Biochemist: A glutamine on a helix of the flagellar protein FliT is hydrogen-bonded to the backbone of this nanobody's CDR3. What surrounds it?

The target sequence is MNREEILEQLQSKYSEIVKCNQITLYYELEKEIDSCYEVLQSSSQDAYSEKELNLLQEVASLHQTIVGMMEVKKQQMTKLNQLAKDNYARTAVTESYFFDKQS

The starting nanobody is EVQLVESGGGLVQPGGSLRLSCAASGFTSNLPMMAWFRQAPGKEREGVSGIDTGDGSTYYADSVKGRFTISSDNAKNTVYLQMNSLRPEDTAVYYCARGLSLPPLFNKPKFYLYWGKGTLVTVSS

Predicted structure:
């Protein structure tokens, strides 16, 4: 596995998610994204080239934007749930996860 | 080249305190998330606490909230974990990690590209 190619794939997938402005695309691509990170973890000990460092910085920036998209979606779903549904039965895992971010 | 070095582990009695340190060196890329994970014998590695060194946001596992505090000293490239009110179930090897993580997923090891070798914390009478 060429690490530069994996970083290019990850940057491309993140860019597509941001361009479409649809966080659901992240979850559709999640298995492929996870596979990219597995390769990055197994090769992290090897020195990065200058191009690889630039790609990693771009991935980091896009990652932060995607986090912002998740926060927006969470707020939208909270508002809709308060207005539309009489009984909410969301899993405790989802609620716990988002509340940990606020602490 | 790139290193994360944990220190501060040891043997402590229940109710005691320890402060772990993680010194980062050799990084040429901005990877803002730093986190502590732990692994007890026979258990999976689990996220303990994380900090975004860019904006200072902090995250904690429910099992440690109110007892552990994460902080950073950006001038020293060091992250600290203050562990108070320690319990036997806190016994584990504690690892420092650095990488790209989504804040809702701060406890997912796959998003951390660099890991320290770990420091052992034993809580026992």
């Amino acid at each position: 596995m060429n690490r530069e190619e994996i970083l290019e794939q990850l940057q491309s997938k993140y860019s597509e998610i941001v361009k479409c402005n649809q966080i659901t695309l992240y979850y559709e691509l999640e298995k492929e994204i996870d596979s990219c990170y597995e390769v990055l973890q197994s090769s992290s000990q090897d020195a990065y080239s200058e191009k690889e460092l630039n790609l990693l910085q771009e991935v980091a920036s896009l990652h932060q934007t995607i986090v912002g998209m998740m926060e927006v979606k969470k707020q939208q779903m909270t508002k809709l749930n308060q207005l539309a549904k009489d009984n909410y039965a969301r899993t405790a895992v989802t609620e716990s996860y988002f509340f940990d971010k606020q602490s | 080249e790139v290193q994360l070095v944990e220190s501060g582990g040891g043997l402590v009695q229940p109710g005691g305190s320890l402060r772990l340190s993680c010194a980062a060196s050799g990084f040429t890329s901005n990877l803002p998330m730093m986190a502590w994970f732990r692994q007890a014998p026979g258990k999976e590695r689990e996220g303990v606490s994380g900090i975004d060194t860019g904006d200072g946001s902090t995250y904690y596992a429910d099992s440690v909230k109110g007892r552990f505090t994460i902080s950073s000293d950006n001038a020293k490239n060091t992250v600290y974990l203050q562990m108070n009110s320690l319990r036997p179930e806190d016994t584990a090897v504690y690892y420092c990690a650095r990488g790209l993580s989504l804040p809702p997923l701060f406890n997912k090891p796959k998003f951390y590209l660099y890991w320290g070798k770990g420091t052992l914390v034993t809580v026992s009478s």

Structural biologist: All structures and outcomes here are computed, with no experimental support. That glutamine, target Gln41, bonds to binder Pro109, Lys110 and Tyr112. Binder Lys110 also forms a salt bridge with target Asp34, while binder Leu100, Phe111 and Leu113 supply hydrophobic packing.

Biochemist: What do the binder mutations D52N, L102S and K110D do?

Structural biologist: Predicted binding is much weaker, with no reliable pose. Binder Lys110 paired with target Asp34, which an aspartate would probably repel. Losing the leucine's packing against target His63 and Val67 may contribute.

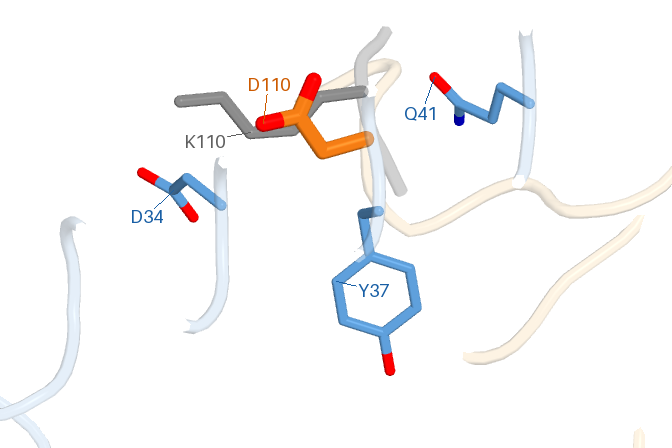
K110D beside target Asp34, Tyr37 and Gln41, with the old side chain gray, the new orange and target residues blue. Only one of the repeated predictions is pictured each time, with dashes for its possible hydrogen bonds; only those that persist from model to model count as bonds in the text.

Biochemist: And Y59Q, L102N and P103Q?

Structural biologist: This is expected to be a much stronger binder, and becomes the template for further mutations. Binder positions 102 and 103 now merely graze target Val67, and 59 makes no lasting contact. Polar side chains may suit the edge near target Gln64 and Glu71, but the contacts don't explain the gain.

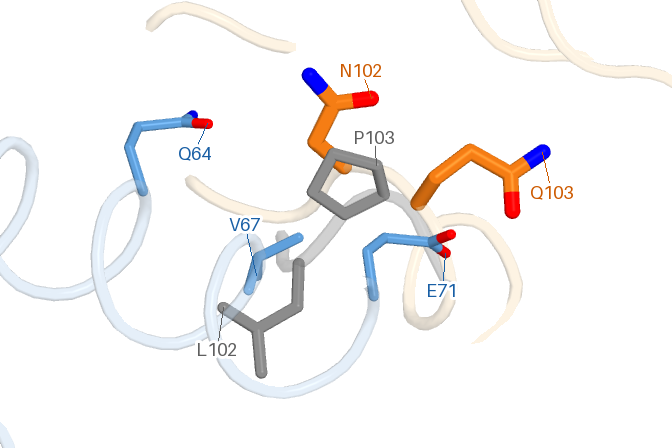
L102N and P103Q near target Gln64, Val67 and Glu71.

Biochemist: What about L105Q and P109S on that template?

Structural biologist: Much weaker binding is predicted. Binder Ser109 keeps the backbone bond to target Gln41, but Gln105 gives up the leucine's contact with target Met70, which plausibly prefers a nonpolar partner. Removing proline may also loosen the loop.

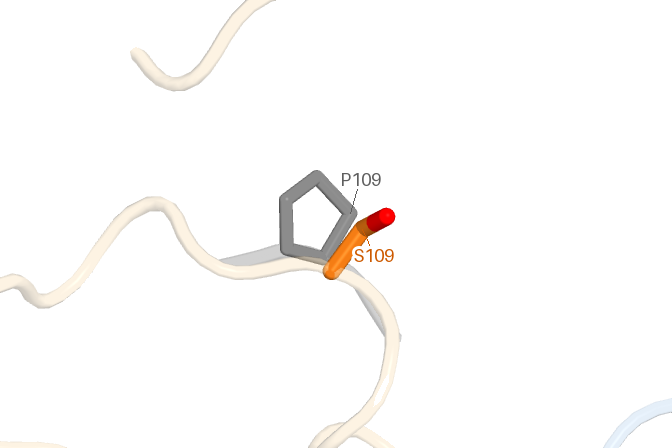
P109S in the binder.

Biochemist: How do N102S, Q103P and K110D fare?

Structural biologist: The variant is expected to be a far weaker binder, and cannot be confidently placed. The template's Lys110 bridges target Glu30 and Asp34, so repulsion is again plausible, although Ser102 accompanies the charge reversal both times.

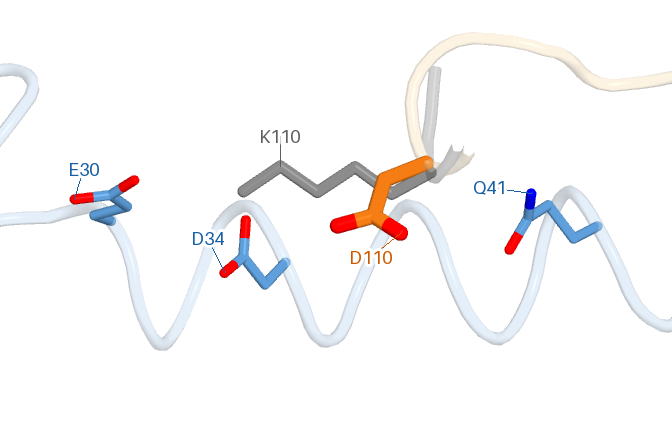
K110D near target Glu30, Asp34 and Gln41.

Biochemist: Suppose we take S29N, P32A and Y114N?

Structural biologist: Predicted binding is far weaker. Binder Tyr114 lay against target Ser44 and bonded to its backbone; asparagine bonds to target Gln45 instead. The binder's CDR1 also loses its light contacts and its packing on target Leu56, so either loop could be responsible.

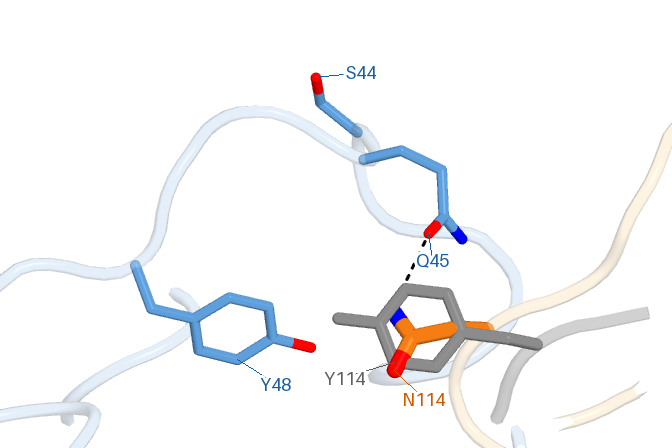
Y114N beside target Ser44, Gln45 and Tyr48.

Biochemist: And Y114N paired with Y112G?

Structural biologist: Again a much weaker binder is expected, with no dependable pose. Binder Tyr112 held target Gln41 through its backbone. Glycine could too, but its flexibility may unsettle a segment that is also losing Tyr114.

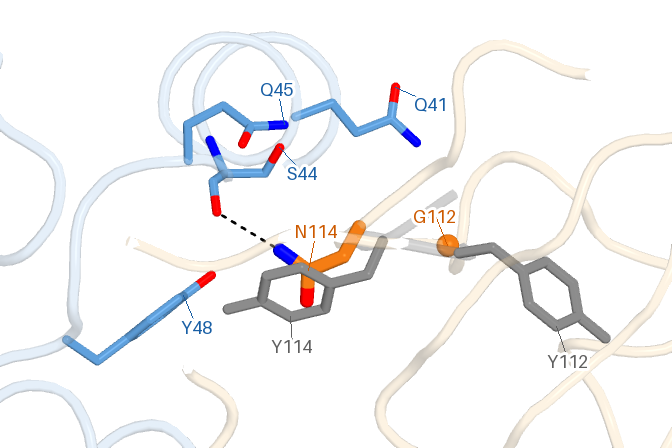
Y112G and Y114N with target Gln41, Ser44, Gln45 and Tyr48.

Biochemist: What comes of L100N with Y114L?

Structural biologist: Binding is predicted to be much weaker, and the pose is uncertain. Binder Leu100 nestled by target Tyr37, Ala60 and His63, a largely nonpolar patch that probably suits asparagine poorly. Leucine at binder position 114 also lacks tyrosine's hydrogen-bonding hydroxyl.

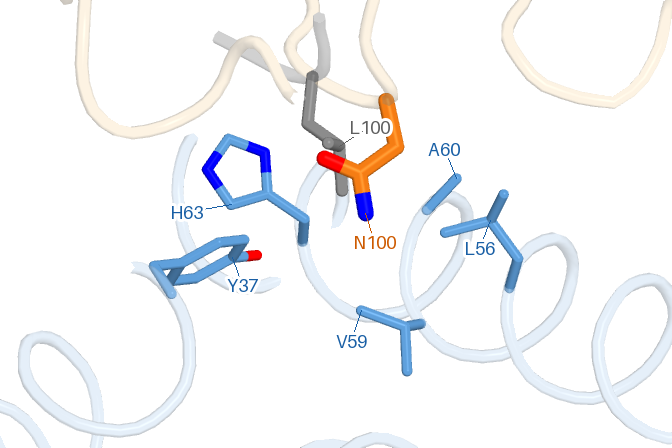
L100N among target Tyr37, Val59, Ala60 and His63.

Biochemist: How about N102F and P104A?

Structural biologist: That is expected to be a weaker binder. The phenylalanine gains packing on target His63, but alanine loses the proline's contacts with target Met70 and Glu71. The loss may outweigh the gain.

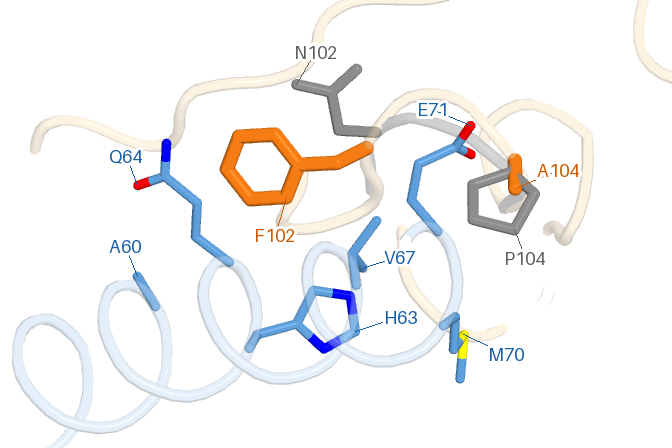
N102F and P104A near target His63, Val67, Met70 and Glu71.

Biochemist: What happens with L31D and S101F?

Structural biologist: Predicted binding is much weaker, and no convincing pose emerges. Binder Leu31 rested on target Leu56, an unlikely home for a charge. Binder Ser101 skimmed target His63, where a ring might not fit.

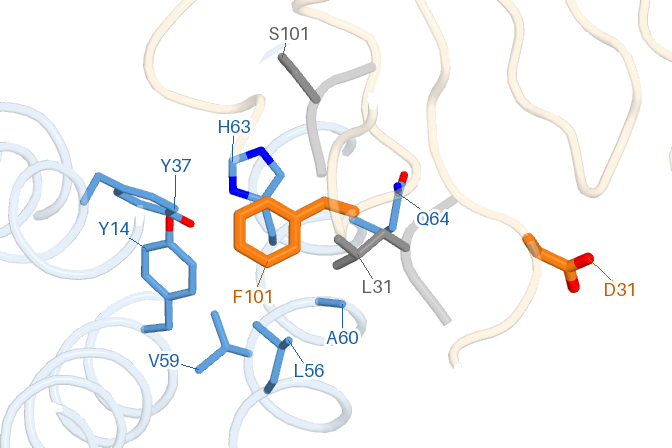
L31D and S101F around target Tyr37, Leu56 and His63.

Biochemist: And the trial with N102G and F106W?

Structural biologist: Predicted binding is stronger, so both mutations join the template. Binder Gly102 only brushes target Val67, and neither aromatic residue at binder position 106 holds a steady contact. Glycine might ease the loop's turn, but neither mutation can be credited alone.

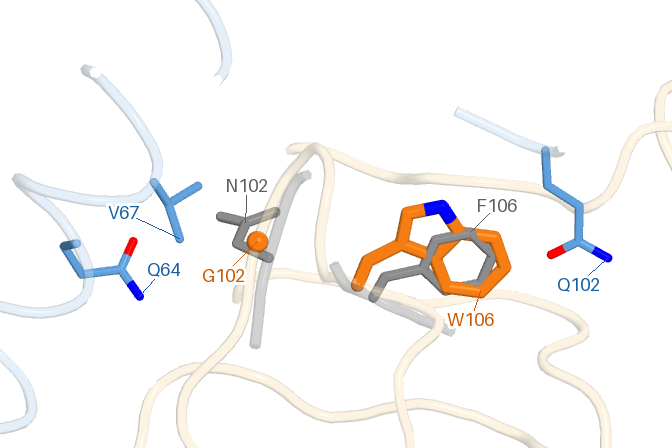
Binder N102G and F106W with the target's Gln64, Val67 and Gln102.

Biochemist: What do P32S and N107Y do?

Structural biologist: Predicted binding is about the same, so the template stays. Binder position 32 loses a faint touch on target Gln64, and 107 has no stable partner either way. Binder Leu100 loses a backbone bond to target His63, apparently at little net cost.

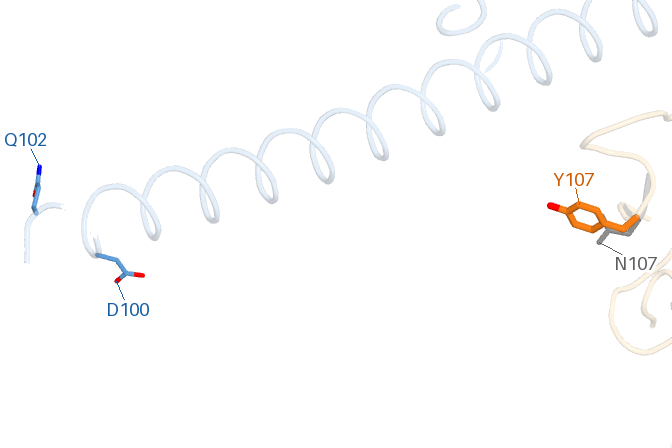
N107Y with target Asp100 and Gln102.

Biochemist: Then Q103D, K108H and L113H?

Structural biologist: A far weaker binder is expected, lacking a trustworthy pose. Binder Leu113 packed against target Leu40, which the more polar histidine may match poorly. The new aspartate could also repel target Glu71. Binder Lys108 had no steady contact to lose.

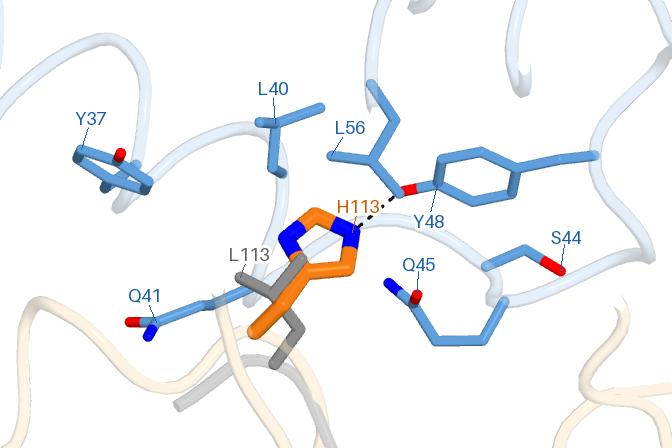
L113H near target Tyr37, Leu40 and Ser44.

Biochemist: What about D52N, Q103Y and Y112R?

Structural biologist: Predicted binding is much weaker. Binder Tyr103 gains packing on target Glu71, and the arginine retains the backbone bond to target Gln41. However, binder Leu100 trades target Val59 and its His63 bond for Tyr37, and binder Val2 loses its bond to target Gln45, suggesting a less favorable seating.

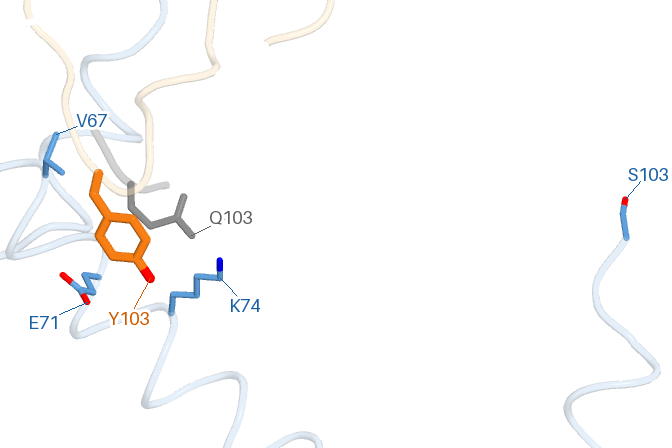
Q103Y near target Val67, Glu71 and Lys74.

Biochemist: How do N30H, G102V and K110G turn out?

Structural biologist: This is expected to be a much weaker binder. The histidine adds packing on target Leu53, Leu56 and Gln57, and the valine on target Val67. That apparently cannot offset losing binder Lys110's salt bridges and its backbone bond to target Gln41.

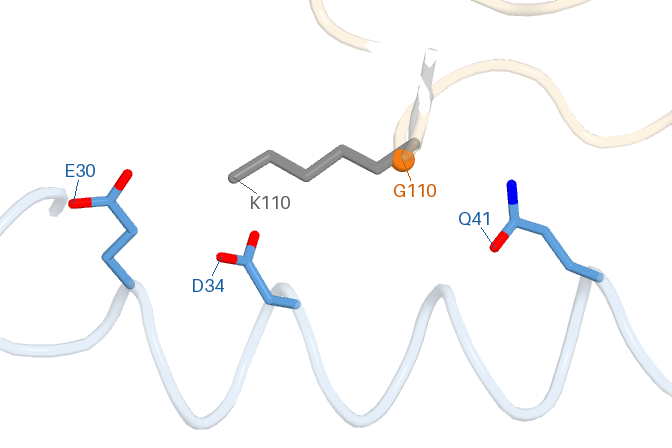
K110G beside target Glu30, Asp34 and Gln41.

Biochemist: And T28Y, Y112W and Y114I?

Structural biologist: Far weaker binding is predicted. The tryptophan preserves the backbone bond to target Gln41, and binder position 28 loses only a glancing contact. Isoleucine forfeits the tyrosine's hydrogen bond and close packing at target Ser44, perhaps the larger cost.

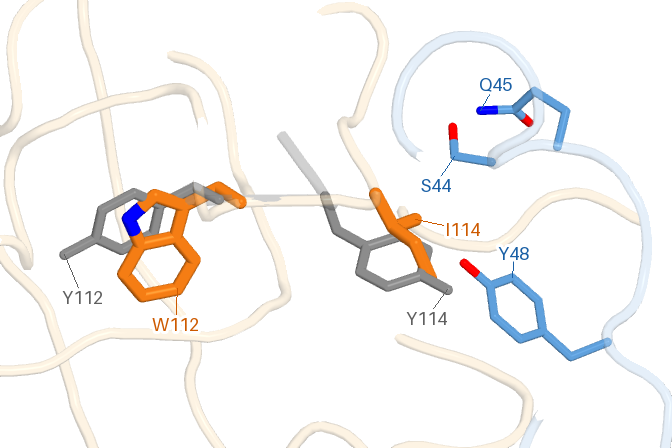
Y112W and Y114I with target Ser44, Gln45 and Tyr48.

Biochemist: What follows from L105S and Y114P?

Structural biologist: Predicted binding is much weaker, and the pose shifts. Serine loses the leucine's contact with target Met70, while proline sits against target Tyr48 instead of Ser44. New contacts from the binder's N-terminus seem not to compensate.

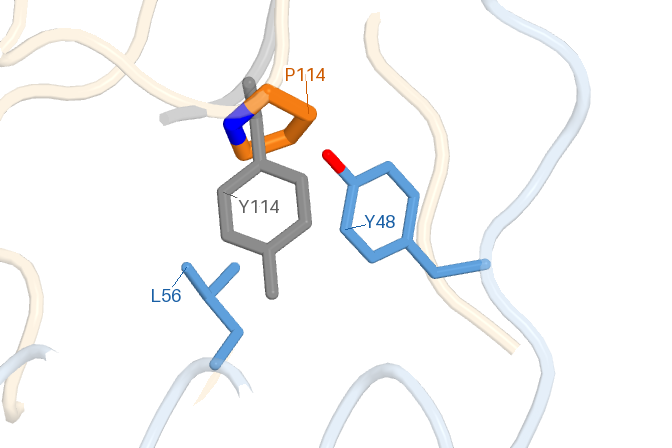
Y114P near target Tyr48 and Leu56, with the old binder laid onto the new pose.

Biochemist: How about L105Y with K110T?

Structural biologist: It is expected to be a weaker binder. Tyrosine still meets target Met70, and threonine keeps the backbone bond to target Gln41. Binder Lys108 takes over the salt bridges to target Glu30 and Asp34, which may explain why the drop is smaller than in other trials replacing Lys110.

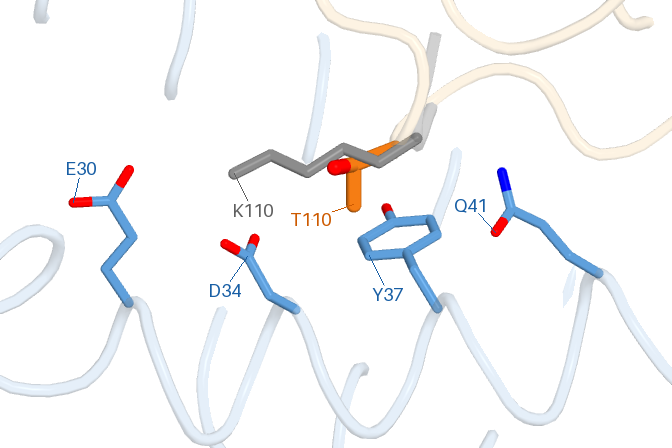
K110T among target Glu30, Asp34, Tyr37 and Gln41.

Biochemist: And L105I, K108N and L113M?

Structural biologist: Predicted binding is far weaker. Isoleucine and methionine keep the leucines' contacts and add target Val67 and Tyr37, respectively. Yet binder Lys110 loses target Glu30, binder Leu100 loses target Val59, and binder Val2 loses target Gln45. These indirect losses may be the cause.

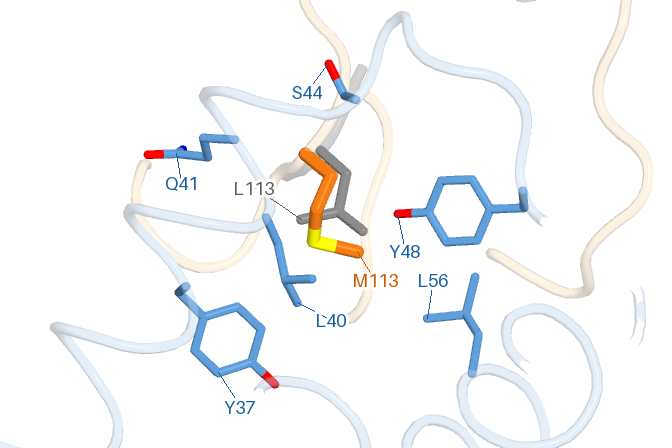
L113M near target Tyr37, Leu40 and Ser44.

Biochemist: Which design comes out best?

Structural biologist: The template carrying Y59Q, L102G, P103Q and F106W, which is expected to be a much stronger binder than the start and has a confidently modelled interface.

Its sequence is EVQLVESGGGLVQPGGSLRLSCAASGFTSNLPMMAWFRQAPGKEREGVSGIDTGDGSTQYADSVKGRFTISSDNAKNTVYLQMNSLRPEDTAVYYCARGLSGQPLWNKPKFYLYWGKGTLVTVSS

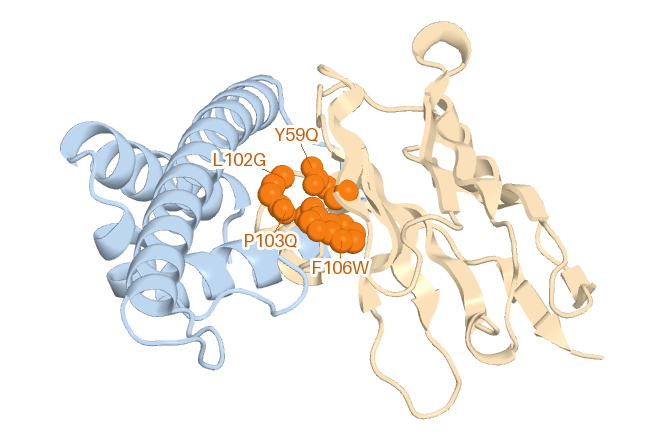
The final complex, with the target pale blue, the binder pale orange and side chains that differ from the start as orange spheres.

Biochemist: So what does this target want from a binder?

Structural biologist: Mutations came in groups, so individual preferences are inferences. The predictions favor binder Lys110 facing target Glu30 and Asp34, a CDR3 backbone bonded to target Gln41 and Ser44, and binder Tyr114 against that serine. They favor leucines at binder positions 31, 100, 105 and 113, meeting target Leu56, the Val59 to His63 patch, Met70 and Leu40, respectively. At the binder's edge, glycine at 102 and glutamine at 103 do well beside Pro104. The predictions argue against an acid at 110, polar replacements for those leucines, replacing Tyr114, and adding packing at the expense of existing salt bridges and hydrogen bonds.